Client: An arginine sits on a loop in the binding site of my target, a bacterial anti-sigma factor antagonist, and an aspartate on my minibinder pairs with it.

The target is: MELSEKKAGKVTVLTLDGRLDASSATDFKDTIKRLIGNNEKFLVIDMKDVTFVDSTGLGGLISCLRNINKANGEIKISSLRDDVRAIFELTRLHSLFEIFHDEQTAVAHFED

The starting binder is: SMSVEEVFQSMTRDDLRGFFAIVNEEDLREMARNAEEDGDPELAQEFRNGADEYIEFMAEEAQQ

Predicted structure:
Amino acid sequence: MELSEKKAGKVTVLTLDGRLDASSATDFKDTIKRLIGNNEKFLVIDMKDVTFVDSTGLGGLISCLRNINKANGEIKISSLRDDVRAIFELTRLHSLFEIFHDEQTAVAHFED
Amino acid sequence: SMSVEEVFQSMTRDDLRGFFAIVNEEDLREMARNAEEDGDPELAQEFRNGADEYIEFMAEEAQQ
């Protein structure tokens, strides 16, 4: 899985490309820990190019949510593909995360 | 935002059937181990509670 970052004001957009599973969850969690350590705690996770998520990937997302909340930050998700969105709905992750159709809308919601 | 436990408590039986079709006992226990290794024992306990709920749910499904 490839990870890329860009800034949009106070928000860091982390774009995931590939599979969010046991092979990638550690790198994802480590990236979030690094961002928190740099006081980058307002995050959009852009999942437009995420093609697969399993239970290990879901657990990684939940772990990151808890770490961001402990840092008094906020994490939002954008651009879920239909099959990944269905998994989020079945597992009720849409009750844990704010999910947006696109990155721009997610970023805009950090302004209240 | 809701905790993992609060999300579970809000689920209907149909919701749980859908959830447990994706995430089983072994998955939840592995999530718990990973949370323990990450230094989040509260989350680890929430995943262990979920694994126990999976077992109870499957036992009830077997009885109908």

Consultant: That pair is the target's R92 and the binder's D15. Every structure and binding effect here is inferred by computation, not observed. Mutations are always in the binder, and the residues they contact are the target's.

Client: In helix 2, I22 rests on L90 and T91, while D27 in helix 3 hydrogen-bonds to S55. What does I22Y/D27Q do?

Consultant: It is predicted to be harmless but no gain, so the start remains the running best. Y22 adds L58, I87 and a hydrogen bond to the V53 backbone, and Q27 keeps the S55 bond. The extra contacts bring no evident benefit.

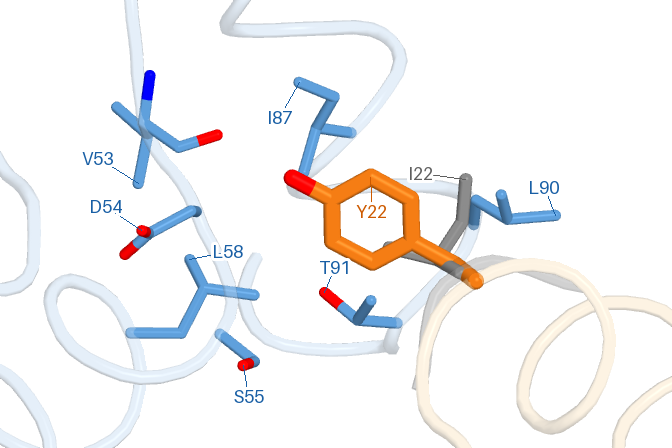
I22Y near the target's V53, L58, I87, L90 and T91, with the old side chain gray, the new one orange and target residues blue. Here and below, any dashes link polar atoms that lie close in one sampled model; a bond that most other predictions lack is treated as absent in the text.

Client: And S3D/I22F? S3, near the N-terminus, only grazes L96.

Consultant: This is a better predicted binder and becomes the running best. D3 still grazes L96, while F22 lies against D54, L58, I87 and T91. A nonpolar ring plausibly suits this largely hydrophobic patch, though D3 may contribute.

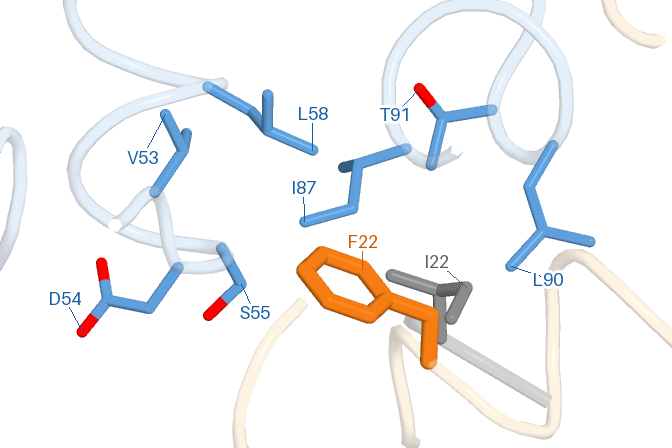
I22F among the target's D54, L58, I87 and T91.

Client: F19 in helix 2 leans on T91, and D27 on S55. How about F19Y/D27E?

Consultant: Predicted binding is about unchanged, and the running best stands. Both keep their partners, so there seems to be room for a hydroxyl and a longer acid.

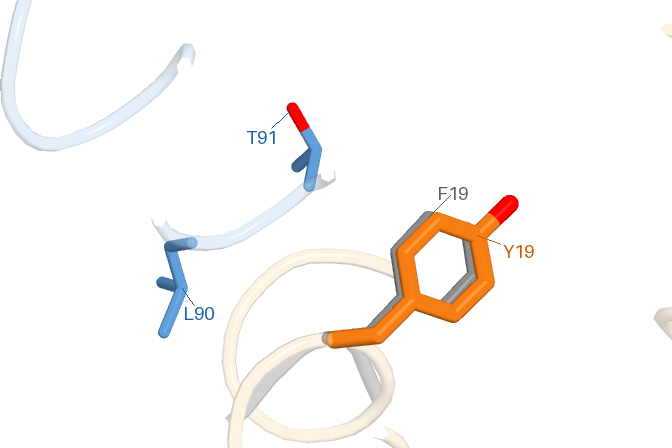
F19Y beside the target's L90 and T91.

Client: What of D15Y/M31F/E46D? D15 has its R92 salt bridge, M31 in helix 3 touches S55, and E46 in helix 4 brushes R66.

Consultant: It is predicted to be very harmful, with no reliable pose, and is dropped. Tyrosine cannot form the salt bridge, a possible cause among three changes.

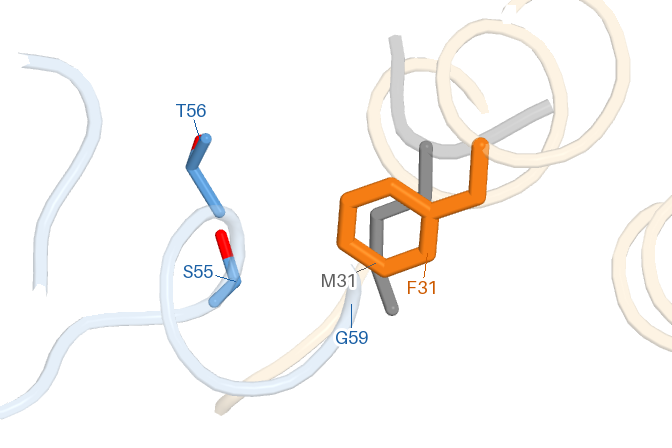
M31F near the target's S55, T56 and G59.

Client: Take E5F/M31L/F47Y. E5 in helix 1 has no stable partner, M31 meets S55, and F47 in helix 4 meets I62.

Consultant: That mutant is predicted to improve binding and is the new running best. F5 settles against R66, and the binder's V4 gains I62, while L31 and Y47 touch the target only lightly. A ring against arginine's flat, charged end may explain the gain.

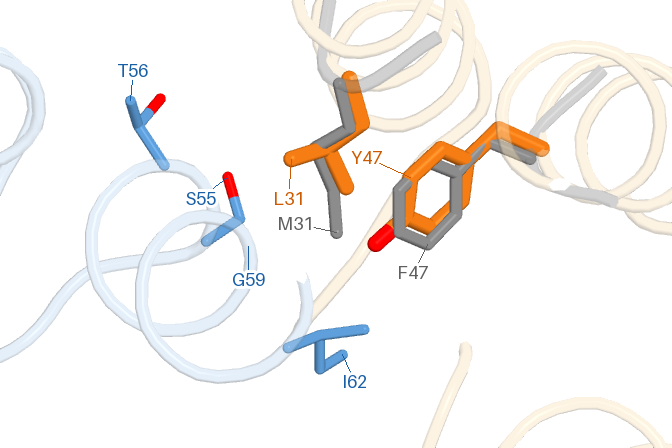
M31L and F47Y facing the target's S55, T56, G59 and I62.

Client: With F5 on R66, D15 paired with R92 and L31 skimming S55, T56 and G59, what does F5M/D15L/L31M give?

Consultant: A far poorer predicted binder, which is set aside. M5 loses R66, and L15 touches R92 without pairing charges. The binder's S1 and M2 also lose backbone hydrogen bonds to L96 and S95. Any of these losses could matter.

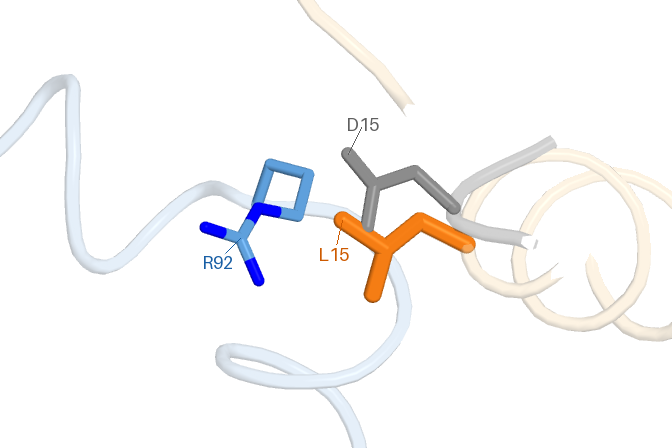
D15L beside the target's R92.

Client: How does S1F/D15Q/L43Y fare? S1 bonds to the L96 backbone, D15 holds R92, and L43 in helix 4 covers I62 and R66.

Consultant: It is predicted to bind much worse, with no trustworthy placement, and is not kept. Glutamine lacks the charge R92 seems to favor, though either new ring could also interfere.

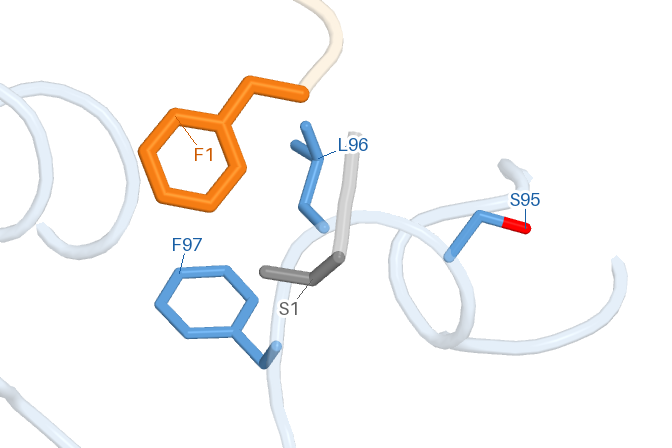
S1F, overlaid on the earlier pose, near the target's S95, L96 and F97.

Client: D15N/D40Y changes the R92 partner and a loop aspartate paired with R66. What happens?

Consultant: Predicted binding is severely impaired, the pose is uncertain, and the running best stays. Asparagine nearly matches aspartate in shape, which points toward charge, but both salt bridges go at once.

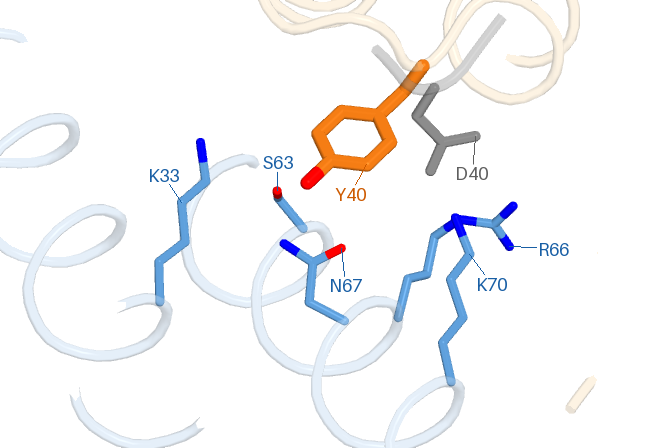
D40Y, overlaid on the earlier pose, near the target's K33, R66 and K70.

Client: F5 and L43 both contact R66, and L43 also I62. What about F5W/L43F?

Consultant: The pair is predicted to be very harmful and is discarded. F43 keeps both partners, but W5 finds none, and the N-terminal bonds to S95 and L96 vanish. The bulkier rings may compete for space near R66.

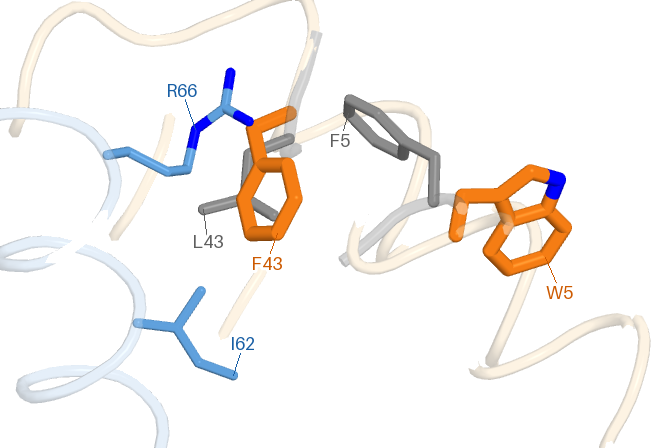
L43F and F5W near the target's I62 and R66.

Client: Consider F19T/F22L/D27Q, where F19 meets T91, F22 fills the L58 and I87 patch, and D27 meets S55.

Consultant: It is a much poorer predicted binder, lacking a dependable pose, so nothing carries forward. Q27 is tolerated in an earlier mutant, which casts suspicion on shrinking the two rings.

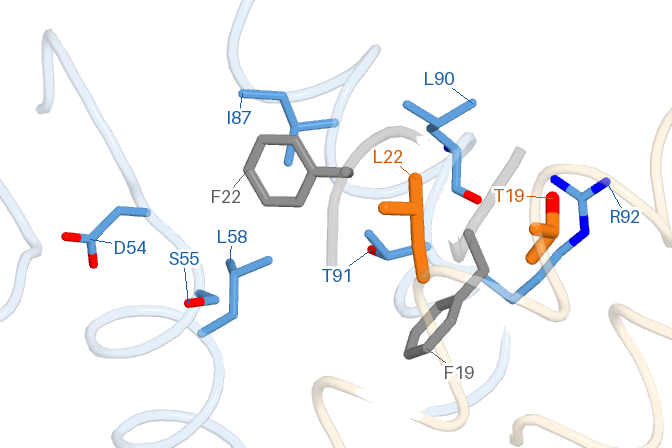
F22L and F19T, overlaid on the earlier pose, near the target's L58, I87, L90 and T91.

Client: And D3S/F19Y/E30A? D3 grazes L96, F19 touches T91, and E30 in helix 3 has no regular contact.

Consultant: This is predicted to bind worse and is left behind. The mutated positions keep much the same contacts, yet the binder's F5 leaves R66 and its V7 leaves S95. Helix 1 may shift, but the contacts do not show why.

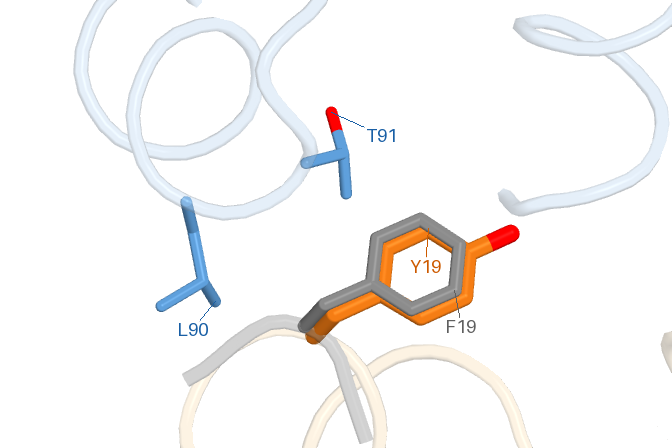
F19Y next to the target's L90 and T91.

Client: V7 in helix 1 nestles against R92, S95 and L96, F19 against T91, and V23 in a loop skims S55 and T91. What follows from V7T/F19N/V23Q?

Consultant: It is predicted to impair binding greatly, with no convincing pose, and is rejected. All three trade nonpolar groups for polar ones, which probably makes burial costlier.

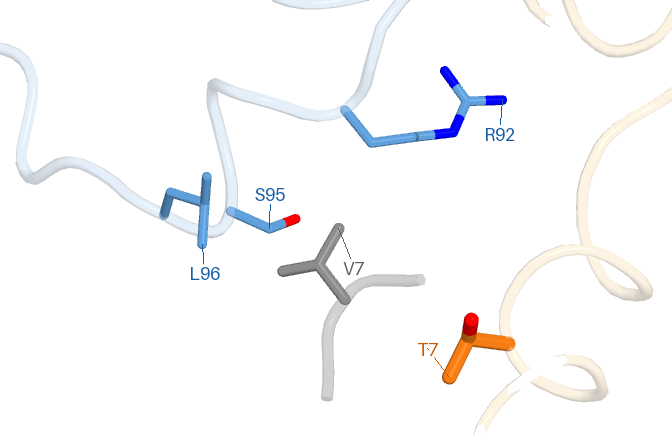
V7T, overlaid on the earlier pose, beside the target's R92, S95 and L96.

Client: What about F19L/F22E/Y47L? The helix 2 rings share T91, and Y47 lightly touches G59 and I62.

Consultant: Predicted binding is far worse, no pose is reliable, and the running best holds. Three rings are lost, and E22 would put a charge near the target's hydrophobic L58 and I87 and acidic D54.

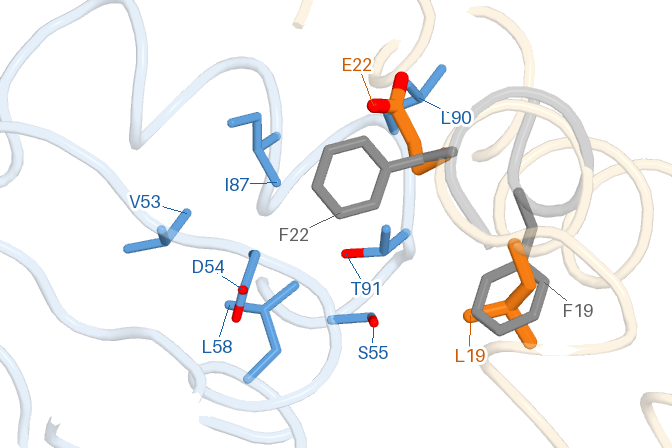
F22E and F19L, overlaid on the earlier pose, near the target's D54, L58, I87 and T91.

Client: F5L/F19Q/D27T alters the partners of R66, T91 and S55, respectively. How does it do?

Consultant: It is predicted to be very harmful, has no clear placement, and is dropped. Each nonaromatic replacement for F19 accompanies a large loss, suggesting that the ring matters, though none comes alone.

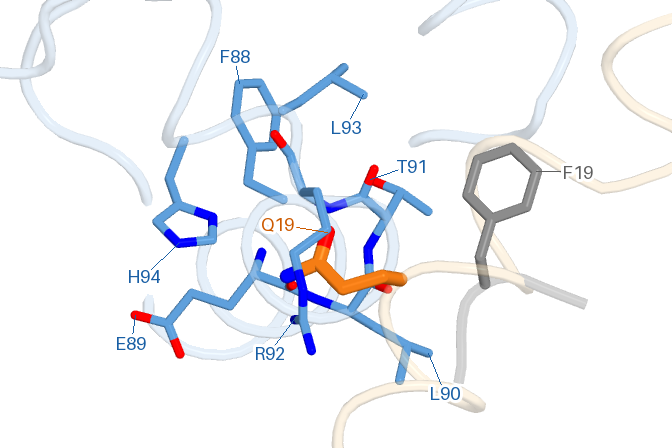
F19Q, overlaid on the earlier pose, near the target's L90, T91 and R92.

Client: L31A/E42T/Y47F involves only light contacts: L31 around S55, E42 in helix 4 with R66, and Y47 with G59 and I62. What is the prediction?

Consultant: A far poorer predicted binder, without a credible pose, so it is not adopted. Those faint contacts do not explain it. Alanine might leave a gap, or the binder's own fold might suffer.

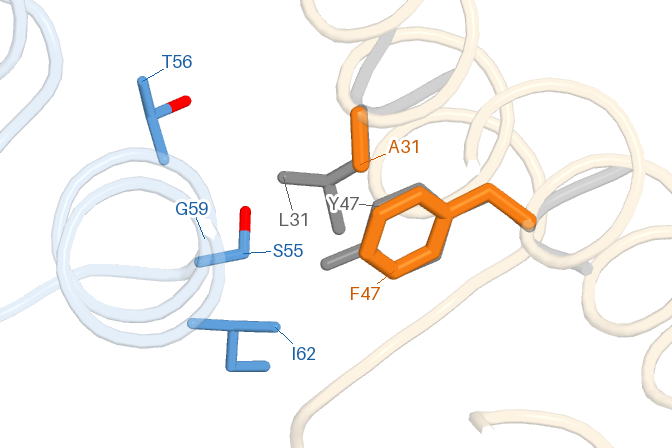
Y47F and L31A, overlaid on the earlier pose, near the target's S55, T56, G59 and I62.

Client: In V4F/V7Y/D27N, the original V4 touches I62 and L96, V7 touches R92, S95 and L96, and D27 touches S55. How does that go?

Consultant: It is predicted to impair binding and is not kept. Y7 bonds to the T91 backbone and reaches L93, and N27 stays on S55, but F4 and the binder's S1 both lose L96. Large rings may push the N-terminus away.

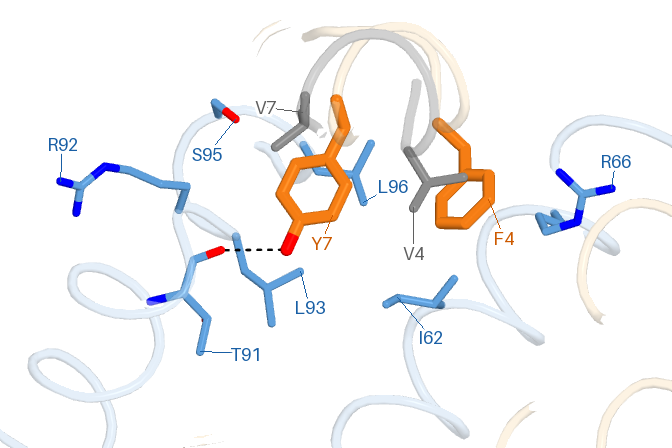
V7Y and V4F near the target's I62, T91, R92, L93 and L96.

Client: What does L31F/N34S/E46L do? L31 skims S55, T56 and G59, N34 in helix 3 brushes T56, and E46 now has no stable partner.

Consultant: It is predicted to be helpful and becomes the running best. F31 lies on S55 and G59, and S34 hydrogen-bonds to K29, while L46 has no steady contact. The binder's D27 also bonds to S55, and its D38 pairs with K33. Glycine's lack of a side chain may leave room for the ring. F31 also appears in the much poorer predicted binder D15Y/M31F/E46D, so its companions evidently matter.

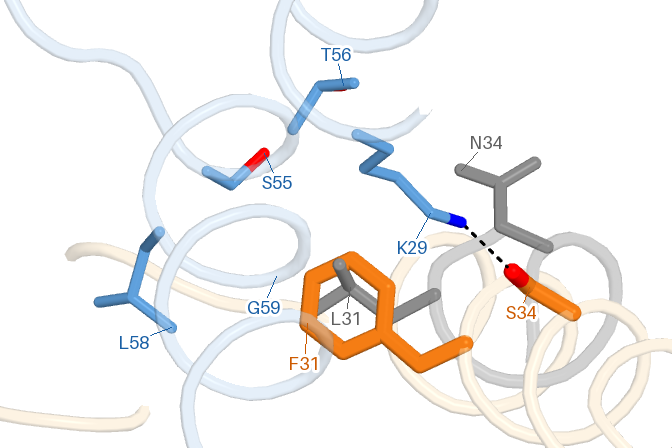
L31F and N34S facing the target's K29, S55, T56 and G59.

Client: And F22M/Y47W? F22 now spans D54, S55, L58, I87 and T91, while Y47 grazes I62.

Consultant: It is predicted to be harmless, without improvement, so the running best stays. M22 covers I87, L90 and T91, and W47 presses on I62. Flexible methionine may substitute for the ring, or W47 may offset a loss.

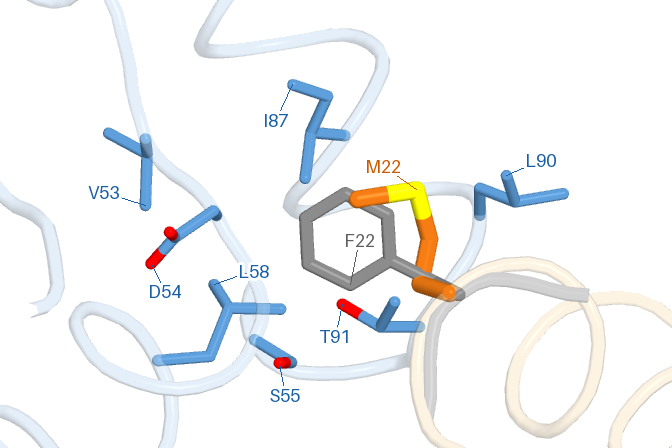
F22M among the target's L58, I87, L90 and T91.

Client: Which design is best overall?

Consultant: The one carrying S3D/E5F/I22F/M31F/N34S/E46L/F47Y, a far better predicted binder than the start, with a confidently modelled interface.

Its sequence is: SMDVFEVFQSMTRDDLRGFFAFVNEEDLREFARSAEEDGDPELAQLYRNGADEYIEFMAEEAQQ

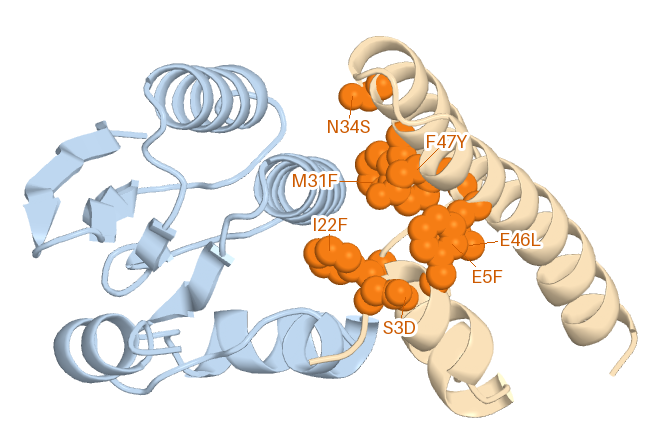
The final complex, with the target pale blue, the binder pale orange and side chains that differ from the start as orange spheres.

Client: So what does this target want?

Consultant: The predictions favor nonpolar packing bordered by acids, though no mutation is tested alone. Binder position 22 favors phenylalanine against the target's L58, I87 and T91, with methionine tolerated alongside W47. Position 19 favors a ring on T91, position 5 phenylalanine on R66, and position 31 phenylalanine over S55 and G59.

Around these, the predictions favor D15 for the target's R92, D40 for R66 and K70, D38 for K33, and polar residues at 27 and 34 for S55 and K29. Compact V4 and V7 seem to let the N-terminus bond to the S95 and L96 backbone. They argue against neutralizing D15, putting small or charged residues at 19 and 22, and adding bulk at 4, 7 or 43.